# Antibody side-chain swaps against Paramecium ubiquitin-related modifier 1

The target is the ubiquitin-related modifier 1 homolog from Paramecium.

Target sequence: MKIIVDFGGGLDICFENKKELTLEFEEQQIKMTDLITRLKTLCNPKKLDFFYTQQLRPGILVLINDADWELEDKEEAQLQHNDRVSFISTLHGG

Starting antibody Fv, numbered sequentially along each chain: VH: QVQLQQSGPELVRPGVSVKISCKGSGHTSDDYHMHWVRQSHVKSLEWIGVIDPEIDLMNYNQRFKGKATMTVDKSSSTAYLELARLTSEDSAIYYCSRRDYDGDEIYSYWGQGTTLTVSS VL: DIMLTQSPLSLPVSLGDQASISCRSSQGLGGRYGAYLIEWYLQKPGQSPKLLIYKASRRQSGVPDRFSGSGSGTDFILKISRVEAEDLGVYYCFQHSDSSNTFGGGTKLEIK

Here is the predicted structure of the unmutated complex.
Amino acid sequence: MKIIVDFGGGLDICFENKKELTLEFEEQQIKMTDLITRLKTLCNPKKLDFFYTQQLRPGILVLINDADWELEDKEEAQLQHNDRVSFISTLHGG
Amino acid sequence: QVQLQQSGPELVRPGVSVKISCKGSGHTSDDYHMHWVRQSHVKSLEWIGVIDPEIDLMNYNQRFKGKATMTVDKSSSTAYLELARLTSEDSAIYYCSRRDYDGDEIYSYWGQGTTLTVSS
Amino acid sequence: DIMLTQSPLSLPVSLGDQASISCRSSQGLGGRYGAYLIEWYLQKPGQSPKLLIYKASRRQSGVPDRFSGSGSGTDFILKISRVEAEDLGVYYCFQHSDSSNTFGGGTKLEIK
């Protein structure tokens, strides 16, 4: 399956300045936790703390198809083929 | 009960620096951001910047770069705002504002404000 | 900088009235998700500002449900369904969609 990921608020600096990624998974069904785990492996290790420490950094908005992931069961949200997931930092890190 | 206590009023001459403190108490989380905001008669509310003390991430309003320096002393739970090369245009009330993150909830706390008067 | 223009500048009300406060941004906020980057604050006389609404429409814990926020694009609204004396003061909108984060100029809610 394929997931489209985009970054806002400067988080793209953690992912080689790419504002959008298309990620492919062999599984037919994945959760948001699976997506986050993949993103942690793709993140620049020197910048990982801007994205994730013991949890996703406070102040990051997470949207699934432009809706707050709170409405979709957050970490347990089921993702479907061609879903768009957005991660937006509200800190505007420098 | 979470509280932010700021240092007292400052009356200073132009050209000097001042350091405003914001001491927190009653907090139970290390997941927080500290914001600084000033309020003047002319410009109303202006955002100065934010610091995430866990990861030492600072983001300044471009207009305050070189003017303001934010730091946090974690051991004393005290945030600091240093303002350099003061002019009368820097006269304002300066607030610290702490934003705590707890699951889905955001809790916002504000200090009482510190009045800075830069005399001519 | 993104400018936020609030209207009206002053809103005289009687207790129990409905009130609406407008915030207009000079440009779109953050594309598709810009509404999530709007907040509302209340500053009561002699007090510090306090957060009421974040993510355009989500009330901070402890904020009464008579407060509601809405909007999209460049236009955002705070509504108070039944004004109480404790609601009097100056309301500010705030955006944090870019590095220059800005407040609106304020709207004073006051008794007729």

All structures and binding outcomes here are computed predictions, and none has been tested by experiment.

## VH aspartate 31 to glutamate, aspartate 52 to glutamine and asparagine 59 to tyrosine

These swaps make predicted binding no different. In CDR-H1, the longer VH Glu31 keeps a hydrogen bond to target Gln55 and adds a salt bridge to Arg57. In CDR-H2, neutral VH Gln52 reduces its own bridge with that arginine to a hydrogen bond and leaves target Leu91. VH Tyr59 trades a hydrogen bond to the Leu91 backbone for packing against target His92 and Gly93. Gains and losses may cancel, and the starting antibody remains the working design.

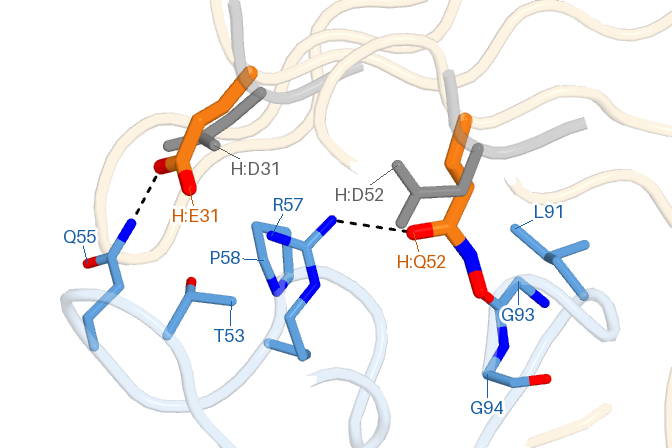
VH aspartate 31 to glutamate and aspartate 52 to glutamine near target Gln55, Arg57 and Leu91, with old side chains gray, new ones orange and target residues blue. These views use one predicted model apiece and draw its polar contacts as dashes; the description keeps to bonds found in a majority of the models.

## VH leucine 57 to glutamate, asparagine 59 to proline and tyrosine 101 to phenylalanine; VL serine 97 to isoleucine

Given these swaps, the antibody will likely bind much worse. No reliable pose emerges, so only the old contacts offer clues. VH Leu57 lies against target Phe50 and Leu91, a greasy patch ill suited to glutamate, and proline lacks the amide with which VH Asn59 bonds to the target backbone. Either could contribute, and the set is dropped.

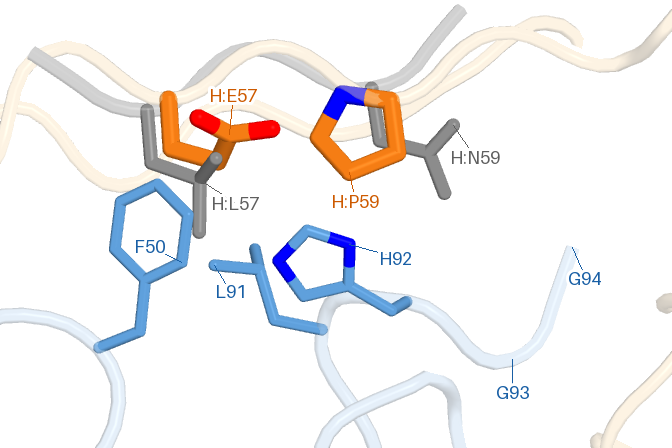
VH leucine 57 to glutamate and asparagine 59 to proline near target Phe50, Leu91 and His92.

## VH histidine 33 to phenylalanine, valine 50 to threonine and aspartate 52 to serine

The predicted call on this trio is far worse binding, with no dependable pose. All three original residues touch target Leu91, and VH Asp52 also pairs with Arg57. Reshaping the leucine's surroundings while removing a charge may be too disruptive. The working design stands.

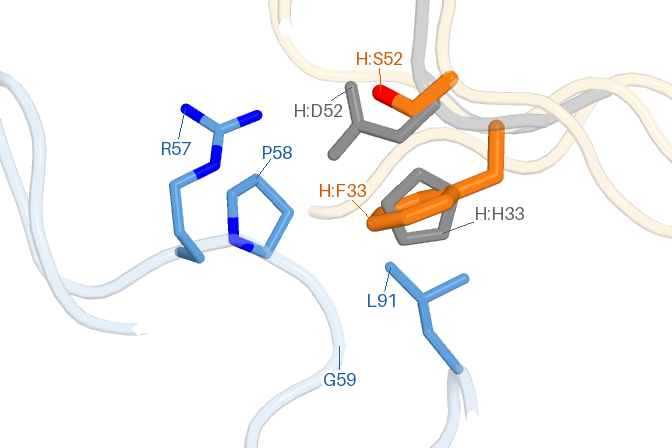
VH histidine 33 to phenylalanine and aspartate 52 to serine, overlaid on the earlier pose near target Arg57 and Leu91.

## VH tyrosine 101 to phenylalanine and aspartate 104 to serine

For this CDR-H3 pair, predicted binding moves in neither direction. VH Phe101 covers target Pro58 and Gly59 as tyrosine does, suggesting that the hydroxyl is dispensable. VH Asp104 attracts target Lys74 but sits near the like charge of Glu70, whereas serine hydrogen-bonds to both. Giving up an attraction and a repulsion together may be an even trade. The pair is not adopted here.

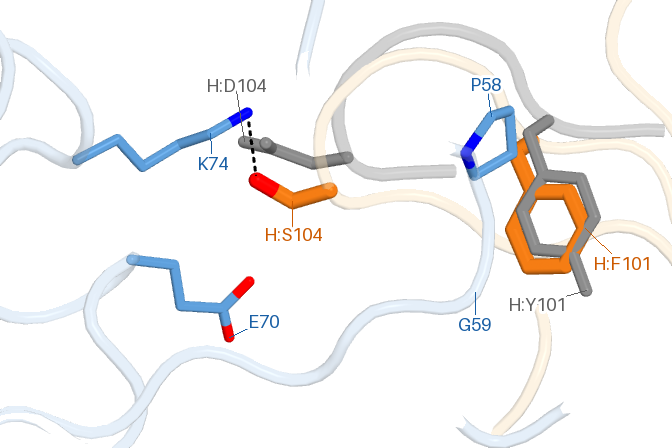
VH aspartate 104 to serine and tyrosine 101 to phenylalanine beside target Pro58, Gly59, Glu70 and Lys74.

## VH aspartate 31 to leucine, aspartate 52 to lysine and tyrosine 101 to arginine; VL serine 99 to alanine

This change badly hurts predicted binding and leaves the pose uncertain. Lysine puts a positive charge where VH Asp52 pairs with target Arg57, and arginine adds another by Pro58. Leucine cannot reproduce the hydrogen bond from VH Asp31 to target Gln55. Repulsion is a plausible cause, and nothing is kept.

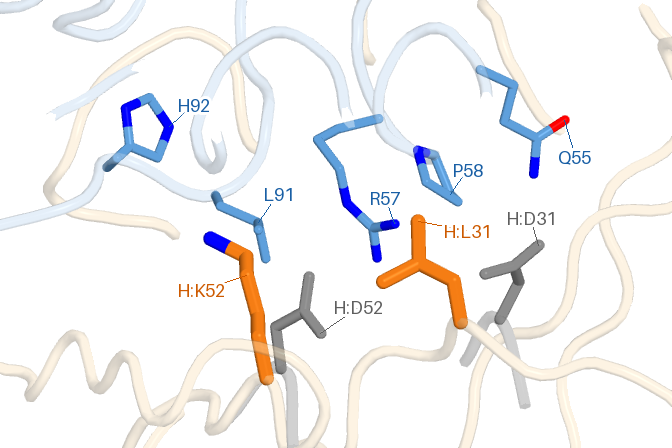
VH aspartate 52 to lysine and aspartate 31 to leucine, overlaid on the earlier pose near target Gln55, Arg57 and Pro58.

## VH leucine 57 to alanine, arginine 99 to threonine, tyrosine 101 to phenylalanine and aspartate 104 to serine

These swaps make predicted binding stronger. VH Ala57 still touches target Phe50 but no longer reaches Leu91, while neighboring VH Ile55 gains contact with Arg57. VH Phe101 stays on target Pro58 and Gly59, and VH Ser104 hydrogen-bonds to Lys74. Since those two were neutral as a pair, the gain probably involves VH Ala57 or Thr99. Neither residue at VH 99 makes a steady target contact, and the mechanism is unclear. All four enter the working design.

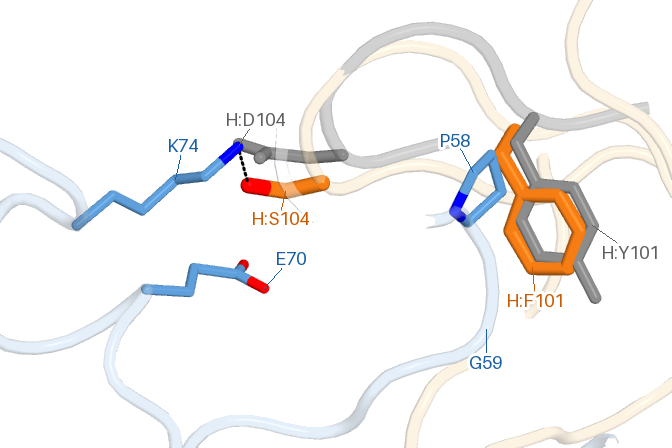
VH aspartate 104 to serine and tyrosine 101 to phenylalanine with target Pro58, Gly59, Glu70 and Lys74.

## VH histidine 33 to tryptophan and asparagine 59 to isoleucine; VL arginine 32 to tyrosine

With these swaps, the antibody will likely bind far worse, and it finds no convincing pose. VL Arg32, in CDR-L1, bridges target Asp6 and Asp66 and hydrogen-bonds to Ser86; tyrosine has no charge to offer the two acids. The VH swaps also replace hydrogen-bond partners of the target backbone at Pro58 and Leu91. The set is discarded.

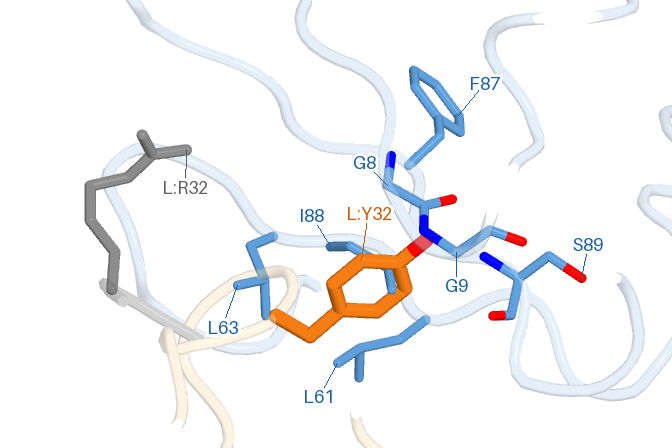
VL arginine 32 to tyrosine, overlaid on the earlier pose near target Gly8, Leu61, Leu63 and Ile88.

## VH valine 50 to leucine; VL arginine 32 to aspartate

The computed call on this pair is much weaker binding, again without a trustworthy pose. Aspartate at VL 32 would face two target acids, turning attraction into repulsion. The larger VH Leu50 could also crowd target Leu91, so the charge reversal cannot take sole blame. Neither swap is retained.

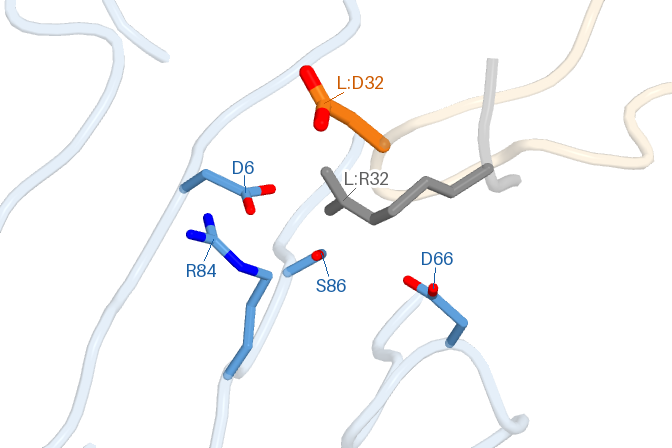
VL arginine 32 to aspartate, overlaid on the earlier pose near target Asp6, Asp66, Arg84 and Ser86.

## VH valine 50 to methionine, isoleucine 55 to phenylalanine, phenylalanine 101 to leucine and serine 104 to asparagine

For this set, predicted binding heads steeply downward, and the pose is unresolved. Each swap keeps the broad chemistry but alters shape. Larger side chains replace VH Val50 against target Leu91 and VH Ile55 against Asp49 and Arg57, while the flat ring over Pro58 disappears. Poor fit is a reasonable guess, and the working design is unchanged.

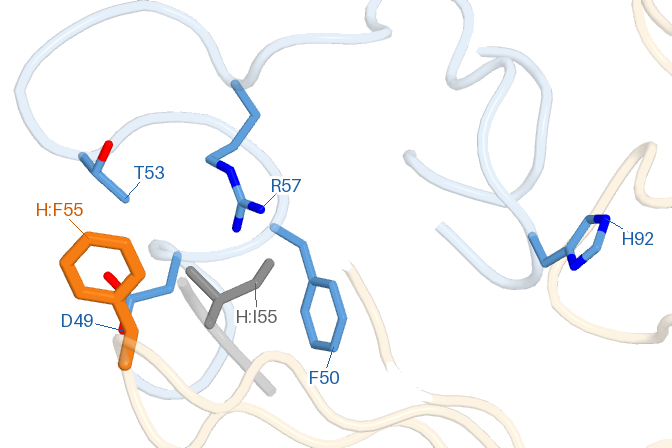
VH isoleucine 55 to phenylalanine near target Asp49, Phe50 and Arg57.

## VH glutamate 54 to aspartate; VL serine 97 to glycine and asparagine 101 to aspartate

This change helps predicted binding. In the working design, VH Glu54 merely rests against target Arg57; the shorter aspartate forms a salt bridge, although VH Asp31 loses one to the same arginine. In CDR-L3, two positions without steady contacts now hydrogen-bond to target His92, VL Gly97 through its backbone and VL Asp101 as a new acidic partner. Either site could supply the gain, and all three swaps carry forward.

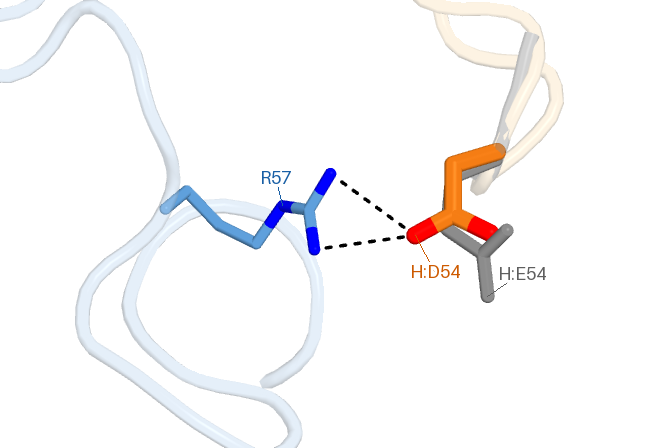
VH glutamate 54 to aspartate beside target Arg57.

## VH histidine 33 to serine, valine 50 to tryptophan and isoleucine 55 to arginine

These swaps make predicted binding far weaker, with no credible pose. Shrinking VH His33 and greatly enlarging VH Val50 would remodel the seat for target Leu91. VH Arg55 might pair with target Asp49, but it also brings positive charge near Arg57. The trio is set aside.

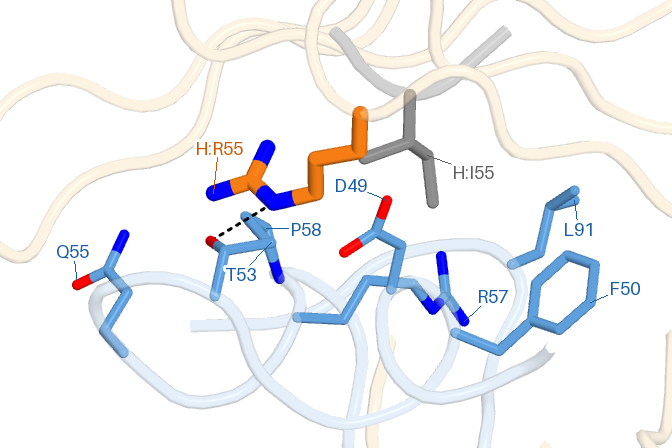
VH isoleucine 55 to arginine near target Asp49, Phe50 and Arg57.

## VH aspartate 54 to asparagine; VL leucine 29 to tyrosine, arginine 32 to methionine and serine 99 to alanine

An antibody given these swaps will likely bind much worse. VH Asn54 only grazes target Arg57, and VL Met32 only brushes Asp6 and Asp66. The other two positions have little or no contact before or after. Losing salt bridges at two separate sites probably outweighs the one VH Asp31 regains with target Arg57, and the working design stays.

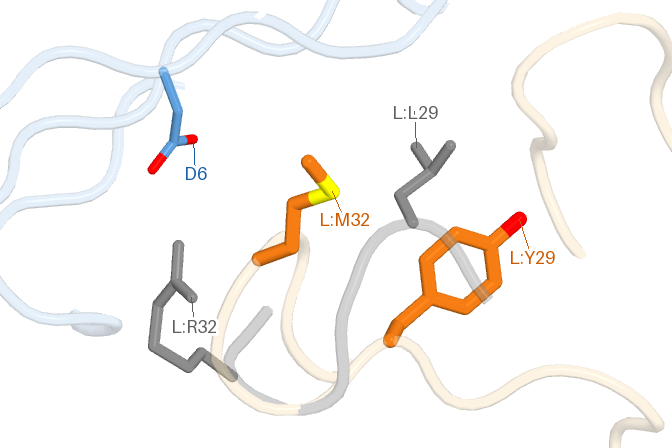
VL arginine 32 to methionine and leucine 29 to tyrosine with target Asp6, the old binder overlaid on the new pose.

## VH aspartate 102 to leucine; VL aspartate 98 to glutamate

The predicted call on this pair is better binding. VL Asp98 hydrogen-bonds to the backbone of target Gly9. Glutamate, one carbon longer, reaches both Gly9 and Gly10, while its own backbone bonds to target His92. Extra reach plausibly suits a glycine loop, which offers only backbone to grip. VH 102 has no steady contact either way, though it could act indirectly. Both swaps are kept.

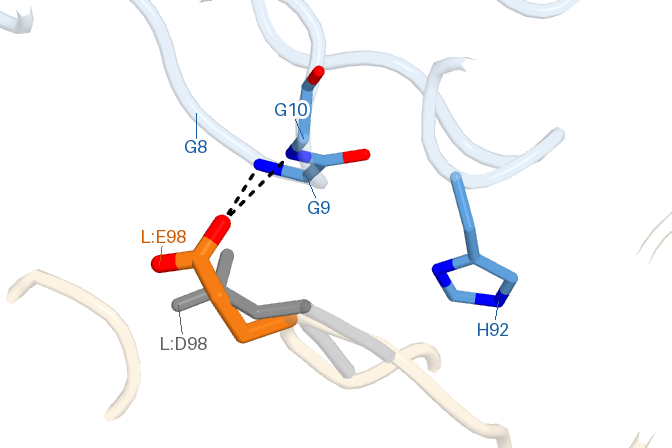
VL aspartate 98 to glutamate beside target Gly9, Gly10 and His92.

## VL leucine 29 to glycine, tyrosine 33 to tryptophan and glycine 34 to alanine

For these CDR-L1 swaps, predicted binding moves upward. VL Tyr33 lies on target Leu63 and Ile88; the broader tryptophan leaves Leu63 and spans Gly8, Ser86 and Ile88 on the target's strands. VL Arg32 gains a hydrogen bond to target Ser86, and VL Tyr36 one to the Asp66 backbone. The flanking swaps make no steady contact but may reshape the loop. All three join the working design.

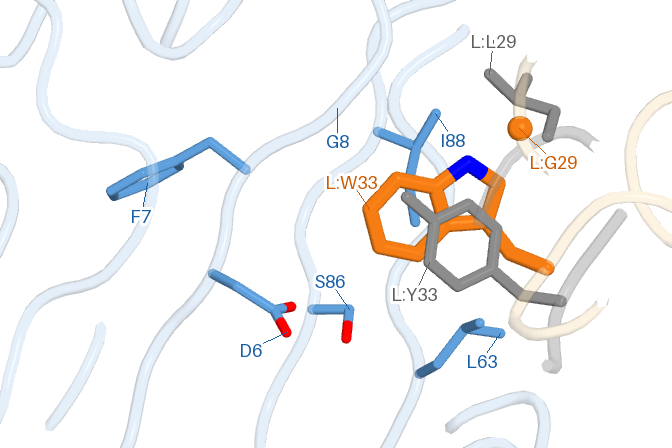
VL tyrosine 33 to tryptophan and leucine 29 to glycine near target Gly8, Leu63, Ser86 and Ile88.

## VH aspartate 31 to tyrosine, isoleucine 55 to histidine and glycine 103 to tyrosine; VL serine 99 to arginine

This change hurts predicted binding. VH Tyr31 keeps contact with target Pro58 but loses the hydrogen bond to Gln55. VH His55 leaves target Phe50 for Thr53, and the neighboring VH Asp54 loses its bridge to Arg57. New contacts between VH Tyr103 and target Lys74 apparently fail to compensate, and VL Arg99 scarcely reaches His92. None is adopted.

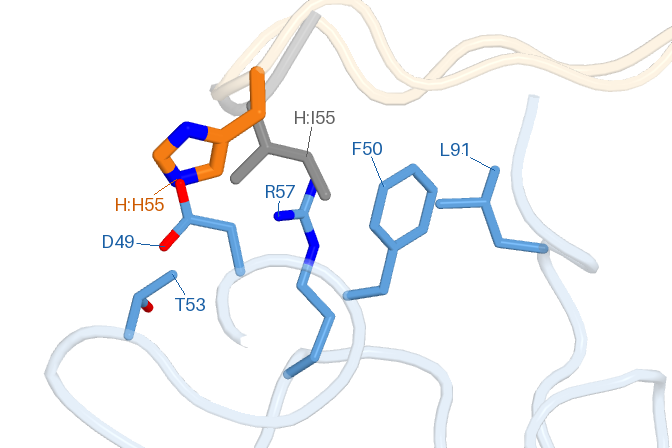
VH isoleucine 55 to histidine near target Asp49, Phe50, Thr53 and Arg57.

## VH isoleucine 55 to aspartate; VL arginine 32 to lysine and glutamate 98 to glutamine

These swaps make predicted binding much weaker. VL Lys32 keeps the positive charge yet hardly touches target Asp66 and loses Asp6 and Ser86, suggesting that arginine's reach and forked tip matter. VH Asp55 bridges target Arg57, but VH Asp54 stops doing so, and packing on Phe50 is lost. VL Gln98 keeps its hydrogen bonds but leaves target Gly8. The set is dropped.

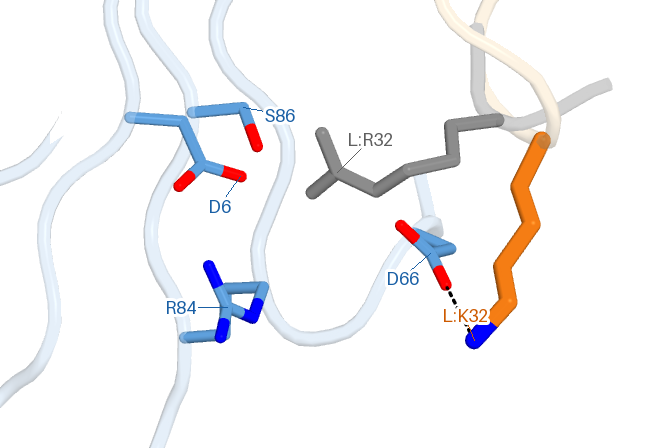
VL arginine 32 to lysine near target Asp6, Asp66, Arg84 and Ser86.

## What the target wants from a binder

The best design is the working design completed by the CDR-L1 set containing VL Trp33. It is predicted to bind far better than the start, with a confidently modelled interface.

Final sequence: VH: QVQLQQSGPELVRPGVSVKISCKGSGHTSDDYHMHWVRQSHVKSLEWIGVIDPDIDAMNYNQRFKGKATMTVDKSSSTAYLELARLTSEDSAIYYCSRTDFLGSEIYSYWGQGTTLTVSS VL: DIMLTQSPLSLPVSLGDQASISCRSSQGGGGRWAAYLIEWYLQKPGQSPKLLIYKASRRQSGVPDRFSGSGSGTDFILKISRVEAEDLGVYYCFQHGESSDTFGGGTKLEIK

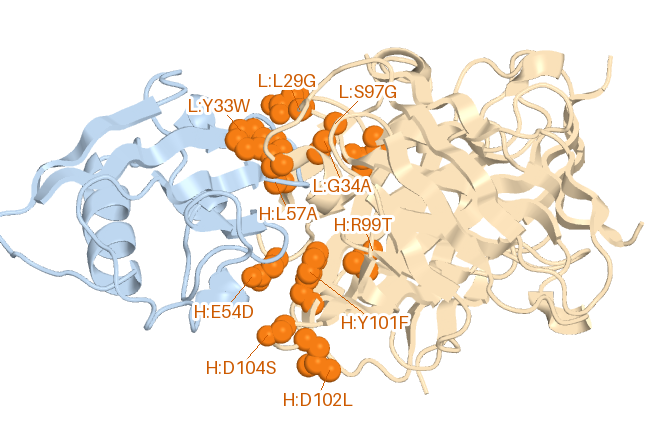
The final complex, with target pale blue, binder pale orange and side chains that differ from the start as orange spheres.

The predictions favor complementary charges: aspartates at VH 52 and 54 for target Arg57, arginine at VL 32 for Asp6 and Asp66, and VL Lys55 and Arg58 for the Asp68 and Glu70 patch. They favor modest side chains around target Leu91 and Phe50, namely VH His33, Val50, Ile55 and Ala57, with aromatic rings at VH 101 over Pro58 and VL 33 over Ile88. Polar partners complete the interface: an acid at VH 31 for target Gln55, and VL Gly97, Glu98 and Asp101 for the glycine loop and His92.

The predictions argue against positive charge near target Arg57 and against replacing VL Arg32, even with lysine. Every design that alters VH His33, Val50 or Ile55 also fares worse. Because swaps always come in groups, these preferences are inferences about combinations, and no single residue's contribution is established.